# Mutating a nanobody against an anti-sigma factor antagonist

The target is an anti-sigma factor antagonist from Actinomycetota: MDVDISYPGEDAAVVSVRGALDIDTASEVRAAFDTLSDRAVIRIVADLTGLEFCDSIGLSTLIVAHRRCTDAGGWVRIAGPAPFLVRLLSVVGVAEAVSMYKTVDGAVRGDADQLVPPYKDDLAA

The starting nanobody, numbered sequentially along its chain, is: QVQLVESGGGLVQAGGSLRLSCAASRRTSDLAITAWFRQAPGKEREFVAKIFWLTGSTTYGDSVKGRFTISRDNAEYLVYLQMDSLKPEDTAVYYCAARYISRRGTDVYETDYWGQGTQVTVSS

Here is the predicted structure of the unmutated complex.
Amino acid sequence: MDVDISYPGEDAAVVSVRGALDIDTASEVRAAFDTLSDRAVIRIVADLTGLEFCDSIGLSTLIVAHRRCTDAGGWVRIAGPAPFLVRLLSVVGVAEAVSMYKTVDGAVRGDADQLVPPYKDDLAA
Amino acid sequence: QVQLVESGGGLVQAGGSLRLSCAASRRTSDLAITAWFRQAPGKEREFVAKIFWLTGSTTYGDSVKGRFTISRDNAEYLVYLQMDSLKPEDTAVYYCAARYISRRGTDVYETDYWGQGTQVTVSS
């Protein structure tokens, strides 16, 4: 697990997560989000391009950050999810709450042509 | 193996209310979605409502929007369907359904389970 924070401009921060995001590693990601919250950063890109594994406990860190930022008038966006992550994020409902982008730069800018659509499923007609 | 048990069905007059409950035998974080469907005699099964366990996000069928509310108890893994302003057209067998996920490497697998249903009858 490896977590980095960077500041690409436009009053946004990027949290890059590599490896596995699960119960054993979620504390590092949560700490990164807490650091940004302490600095009053309300626009965050979660860069998942290097994320290889994720469970629901790990995903809850993104939901907490999303709610915190949106309550403050900002946003959280996901960048670079692999195809299996798009499916997972969609099935658990994260993709309905947090927009996904093909690239970090696209997520920072909010480029509509970079959006990754959620995976739709038959259970909900 | 998962079992879903619906309860709370019955007979109610038009304009009345009922609350359905769904209990899942498997109480794990693998539970992703719980939903309600209904089927009246001679009709196709109709989507009523769903809730995502991780986010709490909800979606409703057009015919029940504004009258029905889906909710959950996270600690007990229970889902409720509050049905208000009931109409005779709401008469059906109501089914609880749950979607569980599992993963093998980068593959995401979904398994759906269905309850046996509970009858709701709305008299005019």
């Amino acid at each position: 697990m490896d977590v980095d924070i960077s500041y690409p401009g436009e009053d946004a921060a990027v949290v890059s997560v590599r490896g596995a995001l699960d119960i054993d590693t979620a504390s590092e990601v949560r700490a990164a989000f807490d650091t940004l919250s302490d600095r009053a950063v309300i626009r965050i890109v979660a860069d998942l391009t290097g994320l290889e594994f994720c469970d629901s406990i790990g995903l809850s860190t993104l939901i907490v950050a999303h709610r915190r930022c949106t309550d403050a008038g900002g946003w959280v966006r996901i960048a670079g999810p692999a195809p299996f992550l798009v499916r997972l994020l969609s099935v658990v409902g994260v993709a309905e709450a947090v927009s996904m982008y093909k690239t970090v730069d696209g997520a920072v800018r909010g480029d509509a042509d970079q959006l990754v659509p959620p995976y739709k499923d038959d259970l909900a007609a | 193996q998962v079992q879903l048990v619906e309860s709370g069905g019955g007979l109610v007059q038009a304009g009345g209310s009922l609350r359905l409950s769904c209990a899942a035998s498997r109480r794990t974080s693998d539970l992703a979605i719980t939903a309600w469907f209904r089927q009246a005699p001679g009709k196709e099964r109709e989507f009523v409502a769903k809730i995502f366990w991780l986010t709490g996000s909800t979606t409703y069928g057009d015919s029940v929007k504004g009258r029905f509310t889906i909710s959950r108890d996270n600690a007990e893994y229970l889902v409720y369907l509050q049905m208000d302003s009931l109409k005779p057209e709401d008469t059906a067998v109501y089914y609880c359904a749950a979607r569980y996920i599992s993963r093998r490497g980068t593959d995401v697998y979904e398994t759906d389970y269905w309850g046996q249903g509970t009858q709701v009858t709305v008299s005019s």

All structures and binding changes here are computed by a model that scores predicted interfaces, and none is measured.

1. Mutating leucine 54 to threonine in CDR2 gives a mutant far inferior by the score to the starting design, which remains the parent sequence. Leu54 rests against the target's helical residues Leu59 and Val92, whereas the mutant cannot be placed reliably on the target. Threonine is probably too short and polar for this hydrophobic patch.

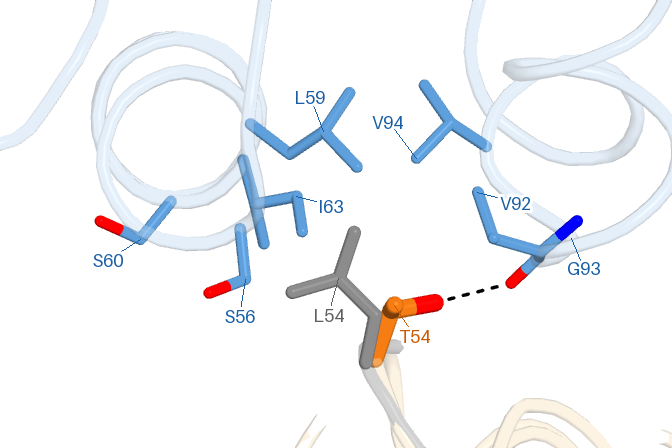
Leucine 54 to threonine near target Leu59, Ile63 and Val92, with the old side chain gray, the new one orange and target residues blue. These views use one predicted model apiece and draw its polar contacts as dashes; a bond that most other predictions lack is treated as absent in the text.

2. With leucine 54 to asparagine and arginine 103 to tyrosine, the nanobody is far inferior by the score. In the parent sequence, Arg103 of CDR3 touches target Phe53 and Leu88 and hydrogen-bonds to the backbone of Cys54. The mutant has no dependable binding geometry. Losing the hydrophobic leucine is a plausible cause, but the two mutations cannot be separated.

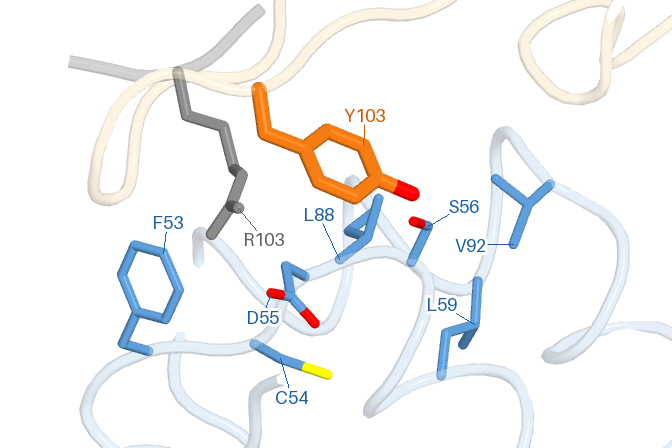
Arginine 103 to tyrosine, beside target Phe53, Cys54 and Leu88.

3. Pairing alanine 32 to glycine with phenylalanine 52 to methionine proves inferior by the score. In CDR1, Gly32 loses alanine's faint contact with target Val91. In CDR2, Phe52 lies against target Val91, Val92, Gly93 and Glu96, which methionine only grazes. A flat ring may cover this surface better than a flexible chain, though glycine could also loosen its own loop.

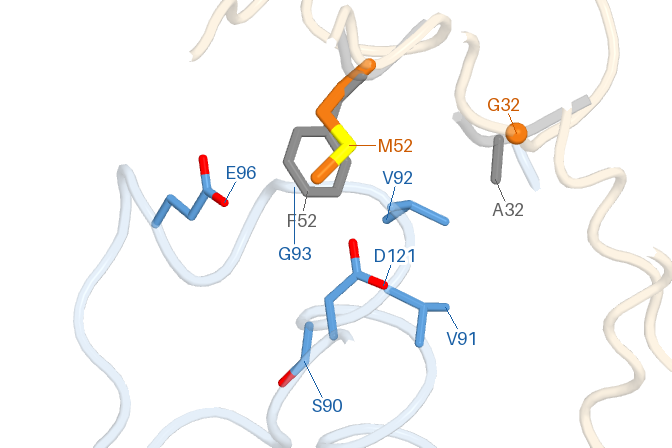
Phenylalanine 52 to methionine and alanine 32 to glycine, with target Val91, Val92, Gly93 and Glu96.

4. Changing threonine 106 to arginine in CDR3 leaves the score about level, and the mutation is not kept. Both side chains lean on target Phe84, and the added charge finds no partner, which may explain the indifference.

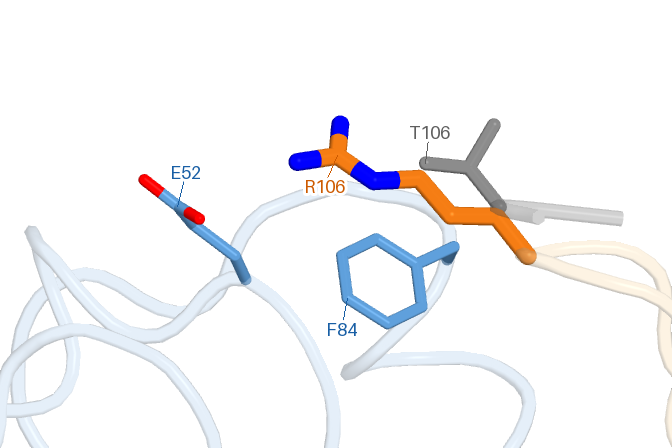
Threonine 106 to arginine, near target Glu52 and Phe84.

5. A mutant combining phenylalanine 52 to methionine with glutamate 110 to aspartate is inferior by the score. The parent sequence uses Glu110 of CDR3 for a salt bridge to target Arg87. The shorter aspartate might struggle to reach it, and the ring at binder position 52 is again missing, but the predicted complex is too uncertain to support either explanation.

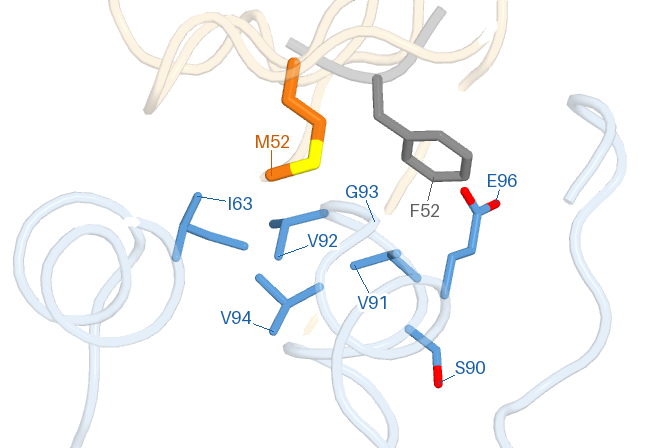
Phenylalanine 52 to methionine, facing target Val92, Gly93 and Glu96.

6. Serine 57 to threonine plus arginine 103 to histidine scores on a par with the parent sequence, which stays. Thr57 in CDR2, like the serine, only brushes the target around Glu96. His103 keeps target Leu88 and meets Asp55, but gives up Phe53 and the bond to Cys54. Those arginine contacts therefore seem replaceable.

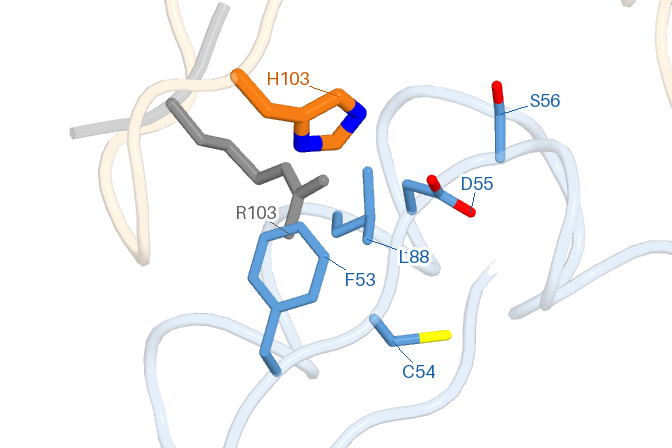
Arginine 103 to histidine, among target Phe53, Cys54, Asp55 and Leu88.

7. Arginine 103 to threonine is superior by the score, and this mutant becomes the parent sequence. Of arginine's target partners, Thr103 retains only Leu88, while binder Lys50 gains a salt bridge to target Asp121. A compact side chain may let the nanobody settle more favorably, since the local contacts alone do not explain the gain.

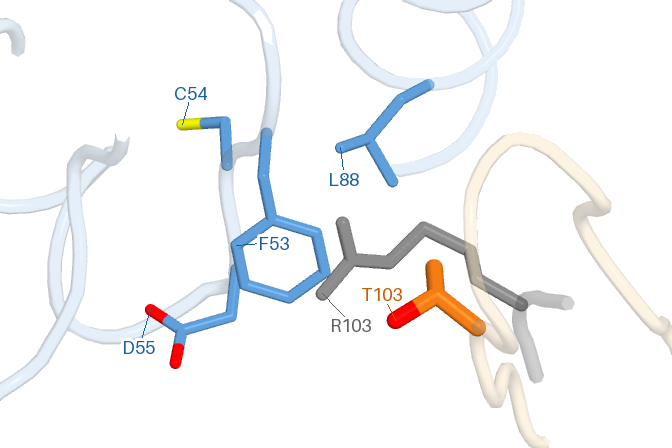
Arginine 103 to threonine, beside target Phe53, Cys54 and Leu88.

8. Together, arginine 99 to aspartate and threonine 106 to arginine are inferior by the score. Arg99 of CDR3 now pairs with Asp122 in the target's C-terminal tail and touches Leu123. Asp99 keeps the leucine contact but loses the bridge, and Arg106 adds target Glu52 to its Phe84 contact. Placing a negative charge beside the acidic tail is the likelier problem.

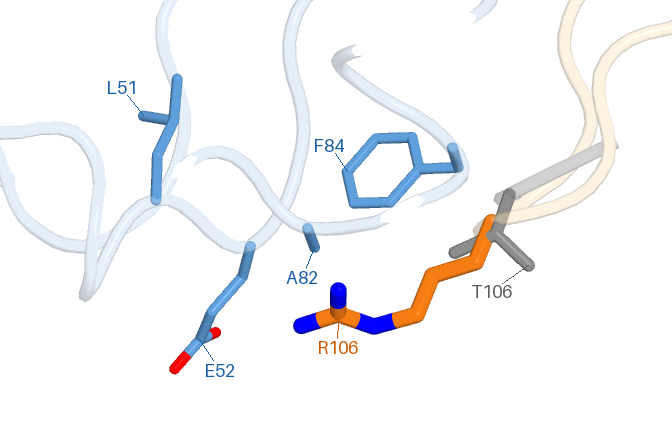
Threonine 106 to arginine, with target Leu51, Glu52, Ala82 and Phe84.

9. The score hardly moves on mutating phenylalanine 52 to tyrosine, so phenylalanine stays. Tyr52 preserves the ring's contacts and adds hydrogen bonds to target Glu96 and Asp121. These may only repay the cost of taking polar groups out of water.

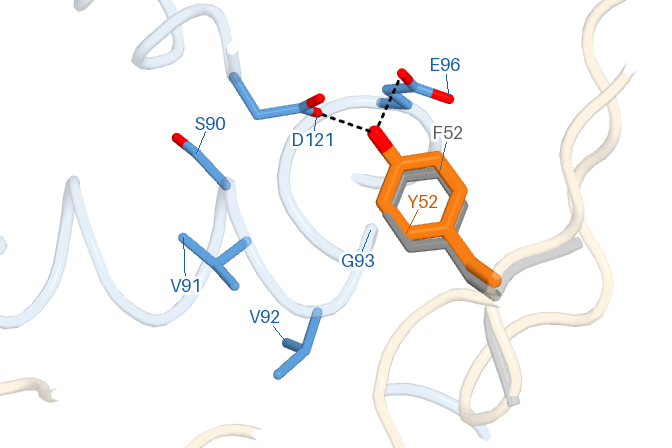
Phenylalanine 52 to tyrosine, near target Val92, Glu96 and Asp121.

10. Arginine 99 to tyrosine yields a mutant that is inferior by the score. Tyr99 lies against target Leu123 and Ala124 but cannot form the salt bridge to Asp122. Because this mutation comes alone, it gives firmer grounds to infer that the tail favors a positive charge here over extra packing.

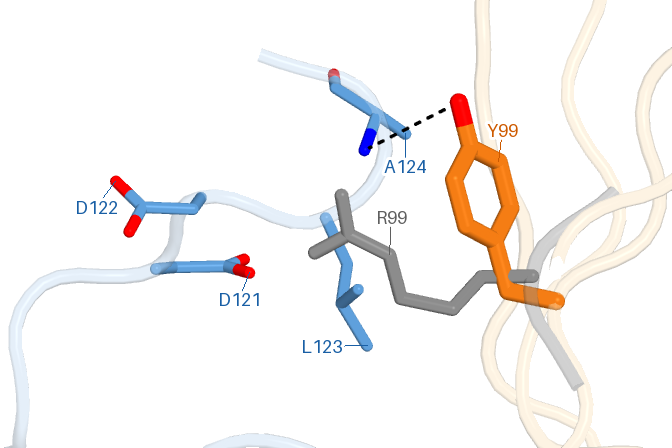
Arginine 99 to tyrosine, alongside target Asp121, Asp122, Leu123 and Ala124.

11. Combining phenylalanine 52 to tyrosine with threonine 106 to aspartate is roughly neutral by the score, and neither is carried forward. Tyr52 adds a hydrogen bond to target Glu96, and Asp106 still meets target Phe84. Binder Thr103 gains target Phe53, while binder Arg99 loses its bridge to Asp122, so gains and losses may cancel.

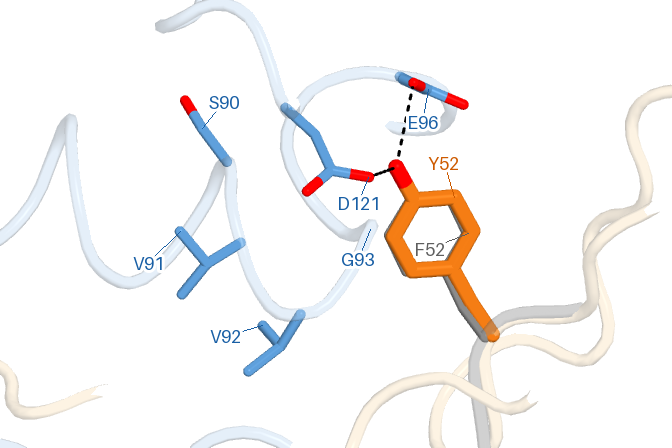
Phenylalanine 52 to tyrosine, facing target Val91, Val92, Gly93 and Glu96.

12. Glycine 105 to tyrosine and aspartate 112 to lysine, both in CDR3, score about even with the parent sequence, which is retained. Tyr105 only skims target Phe53 and Phe84, much as glycine does. Asp112 has little contact with the tail, whereas Lys112 presses against target Leu123 and forms a salt bridge with Asp122. The contacts do not explain why this brings no benefit.

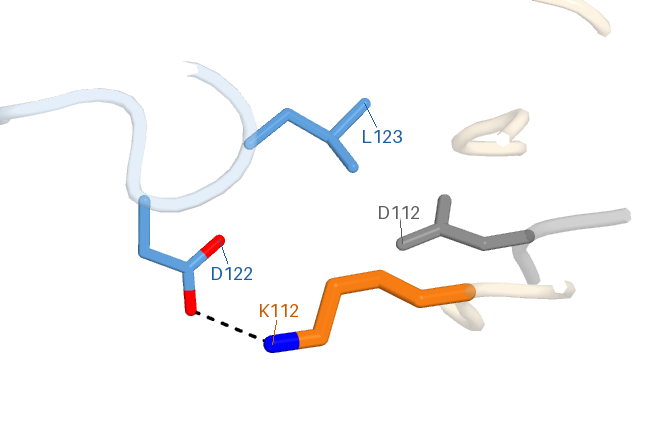
Aspartate 112 to lysine, next to target Asp122 and Leu123.

13. When leucine 54 to tyrosine accompanies threonine 106 to leucine, the result is inferior by the score. Leu106 keeps the contact with target Phe84. Tyr54 holds target Val92 but trades Ser60 and Ile63 for Ser56 and Leu59. Nearby, binder Thr55 leaves target Ile63, and binder Ser57 loses a hydrogen bond to target Glu96. The bulky ring may displace CDR2, although its effect is not isolated.

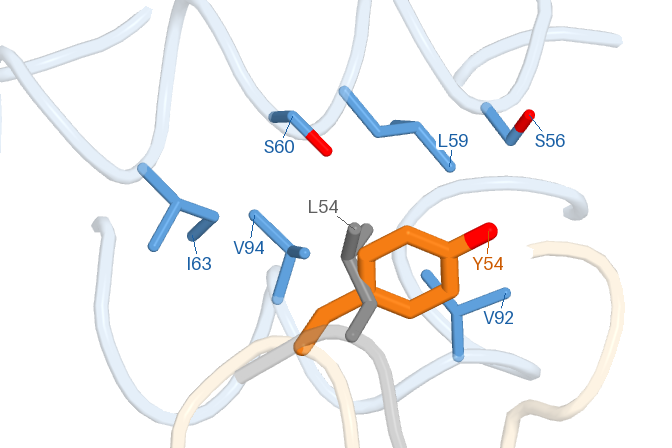
Leucine 54 to tyrosine, among target Ser56, Leu59, Ser60, Ile63 and Val92.

14. The mutant carrying isoleucine 101 to valine and threonine 106 to arginine is superior by the score and takes over as the parent sequence. In CDR3, Ile101 contacts target Val91, while Val101 reaches both Val91 and Val92. Arg106 stays on target Phe84, and binder Phe52 loses Val91. The smaller valine may fit more snugly. Arg106 alone is neutral in mutant 4, but on a different parent sequence, so the credit belongs to the pair.

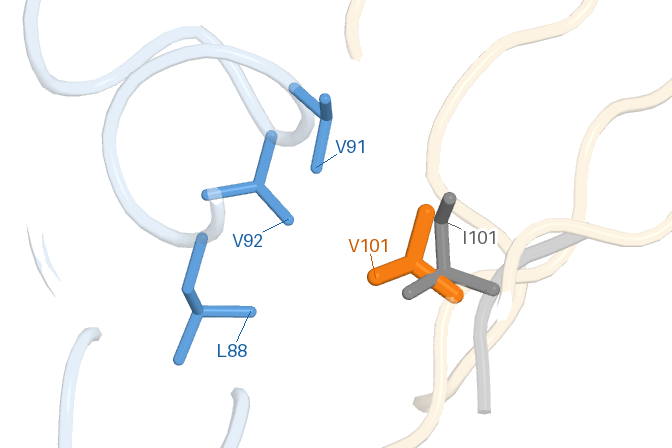
Isoleucine 101 to valine, with target Leu88, Val91 and Val92.

15. Leucine 54 to arginine makes the nanobody far inferior by the score. Leu54 now nestles among target Leu59, Ser60, Ile63 and Val92. Arginine keeps most of these, swapping Ser60 for Ser56, and binder Arg99 even gains a bridge to target Asp121. The cost of burying a charge among hydrophobic side chains probably outweighs such gains.

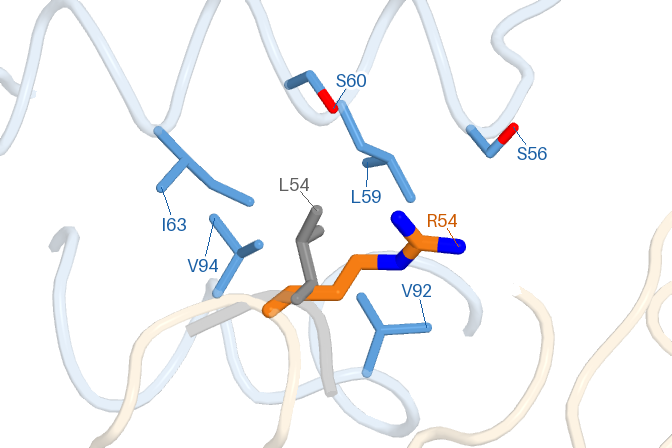
Leucine 54 to arginine, near target Ser56, Leu59, Ile63 and Val92.

16. Phenylalanine 52 to tyrosine with threonine 55 to isoleucine leaves the score essentially unchanged, and neither is adopted. Tyr52 adds a hydrogen bond to target Asp121. Ile55 keeps target Ile63, adds Ala97 and preserves the hydrogen bond to Arg67. That bond uses the binder's backbone, which presumably lets it survive a change of side chain.

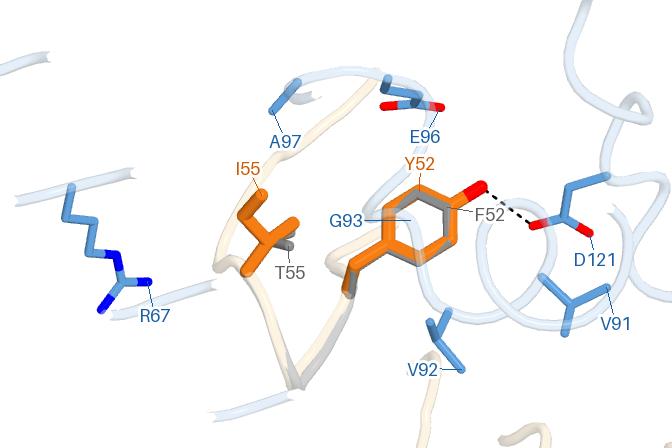
Phenylalanine 52 to tyrosine and threonine 55 to isoleucine, with target Arg67, Glu96, Ala97 and Asp121.

17. Introducing alanine 32 to glycine and leucine 54 to proline produces a mutant far inferior by the score. Binder position 32 stays marginal, but Pro54 retains only Val92 of leucine's target partners. Binder Thr55 loses its bond to target Arg67, Phe52 its contact with Glu96, and Lys50 its bridge to Asp121. Proline probably underfills the patch and distorts CDR2, though glycine may contribute.

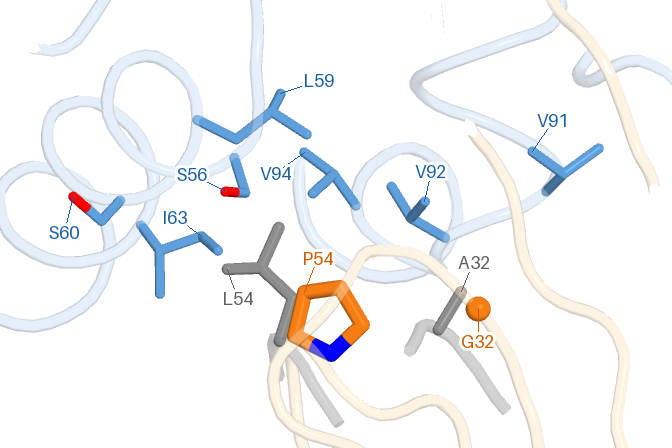
Leucine 54 to proline and alanine 32 to glycine, beside target Leu59, Ile63, Val91 and Val92.

The best design is mutant 14, which carries isoleucine 101 to valine, arginine 103 to threonine and threonine 106 to arginine. It is far superior to the start by the score, and its interface is predicted with moderate confidence.

Its sequence is: QVQLVESGGGLVQAGGSLRLSCAASRRTSDLAITAWFRQAPGKEREFVAKIFWLTGSTTYGDSVKGRFTISRDNAEYLVYLQMDSLKPEDTAVYYCAARYVSTRGRDVYETDYWGQGTQVTVSS

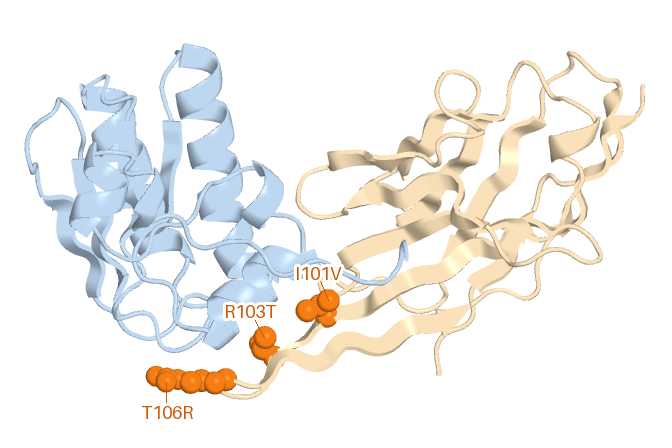
The final complex, with the target pale blue, the binder pale orange and side chains that differ from the start as orange spheres.

Against this target, the predictions favor a medium-sized aliphatic residue on the patch formed by Leu59, Ile63 and Val92. Binder Leu54 fills that role, and every mutant replacing it is inferior, whether the substitute is polar, charged, aromatic or proline. Beside it, the predictions favor a ring at binder position 52, either phenylalanine or tyrosine, and a loop shape that preserves the backbone bond from position 55 to target Arg67.

In CDR3, the favored combination is compact Val101 against target Val91 and Val92, small Thr103 against Leu88, and Arg106 against Phe84, although position 106 appears tolerant. Binder Val108 and Glu110 hold target Arg87 through a backbone hydrogen bond and a salt bridge.

At the target's tail, the best model pairs binder Lys50 and Arg99 with Asp121 and Asp122, while binder Ile33, Ala35, Phe37 and Phe47 cradle target Leu123 and Ala124. The predictions argue against removing the positive charge at binder position 99, and against assuming that an extra hydrogen bond or salt bridge will improve a design.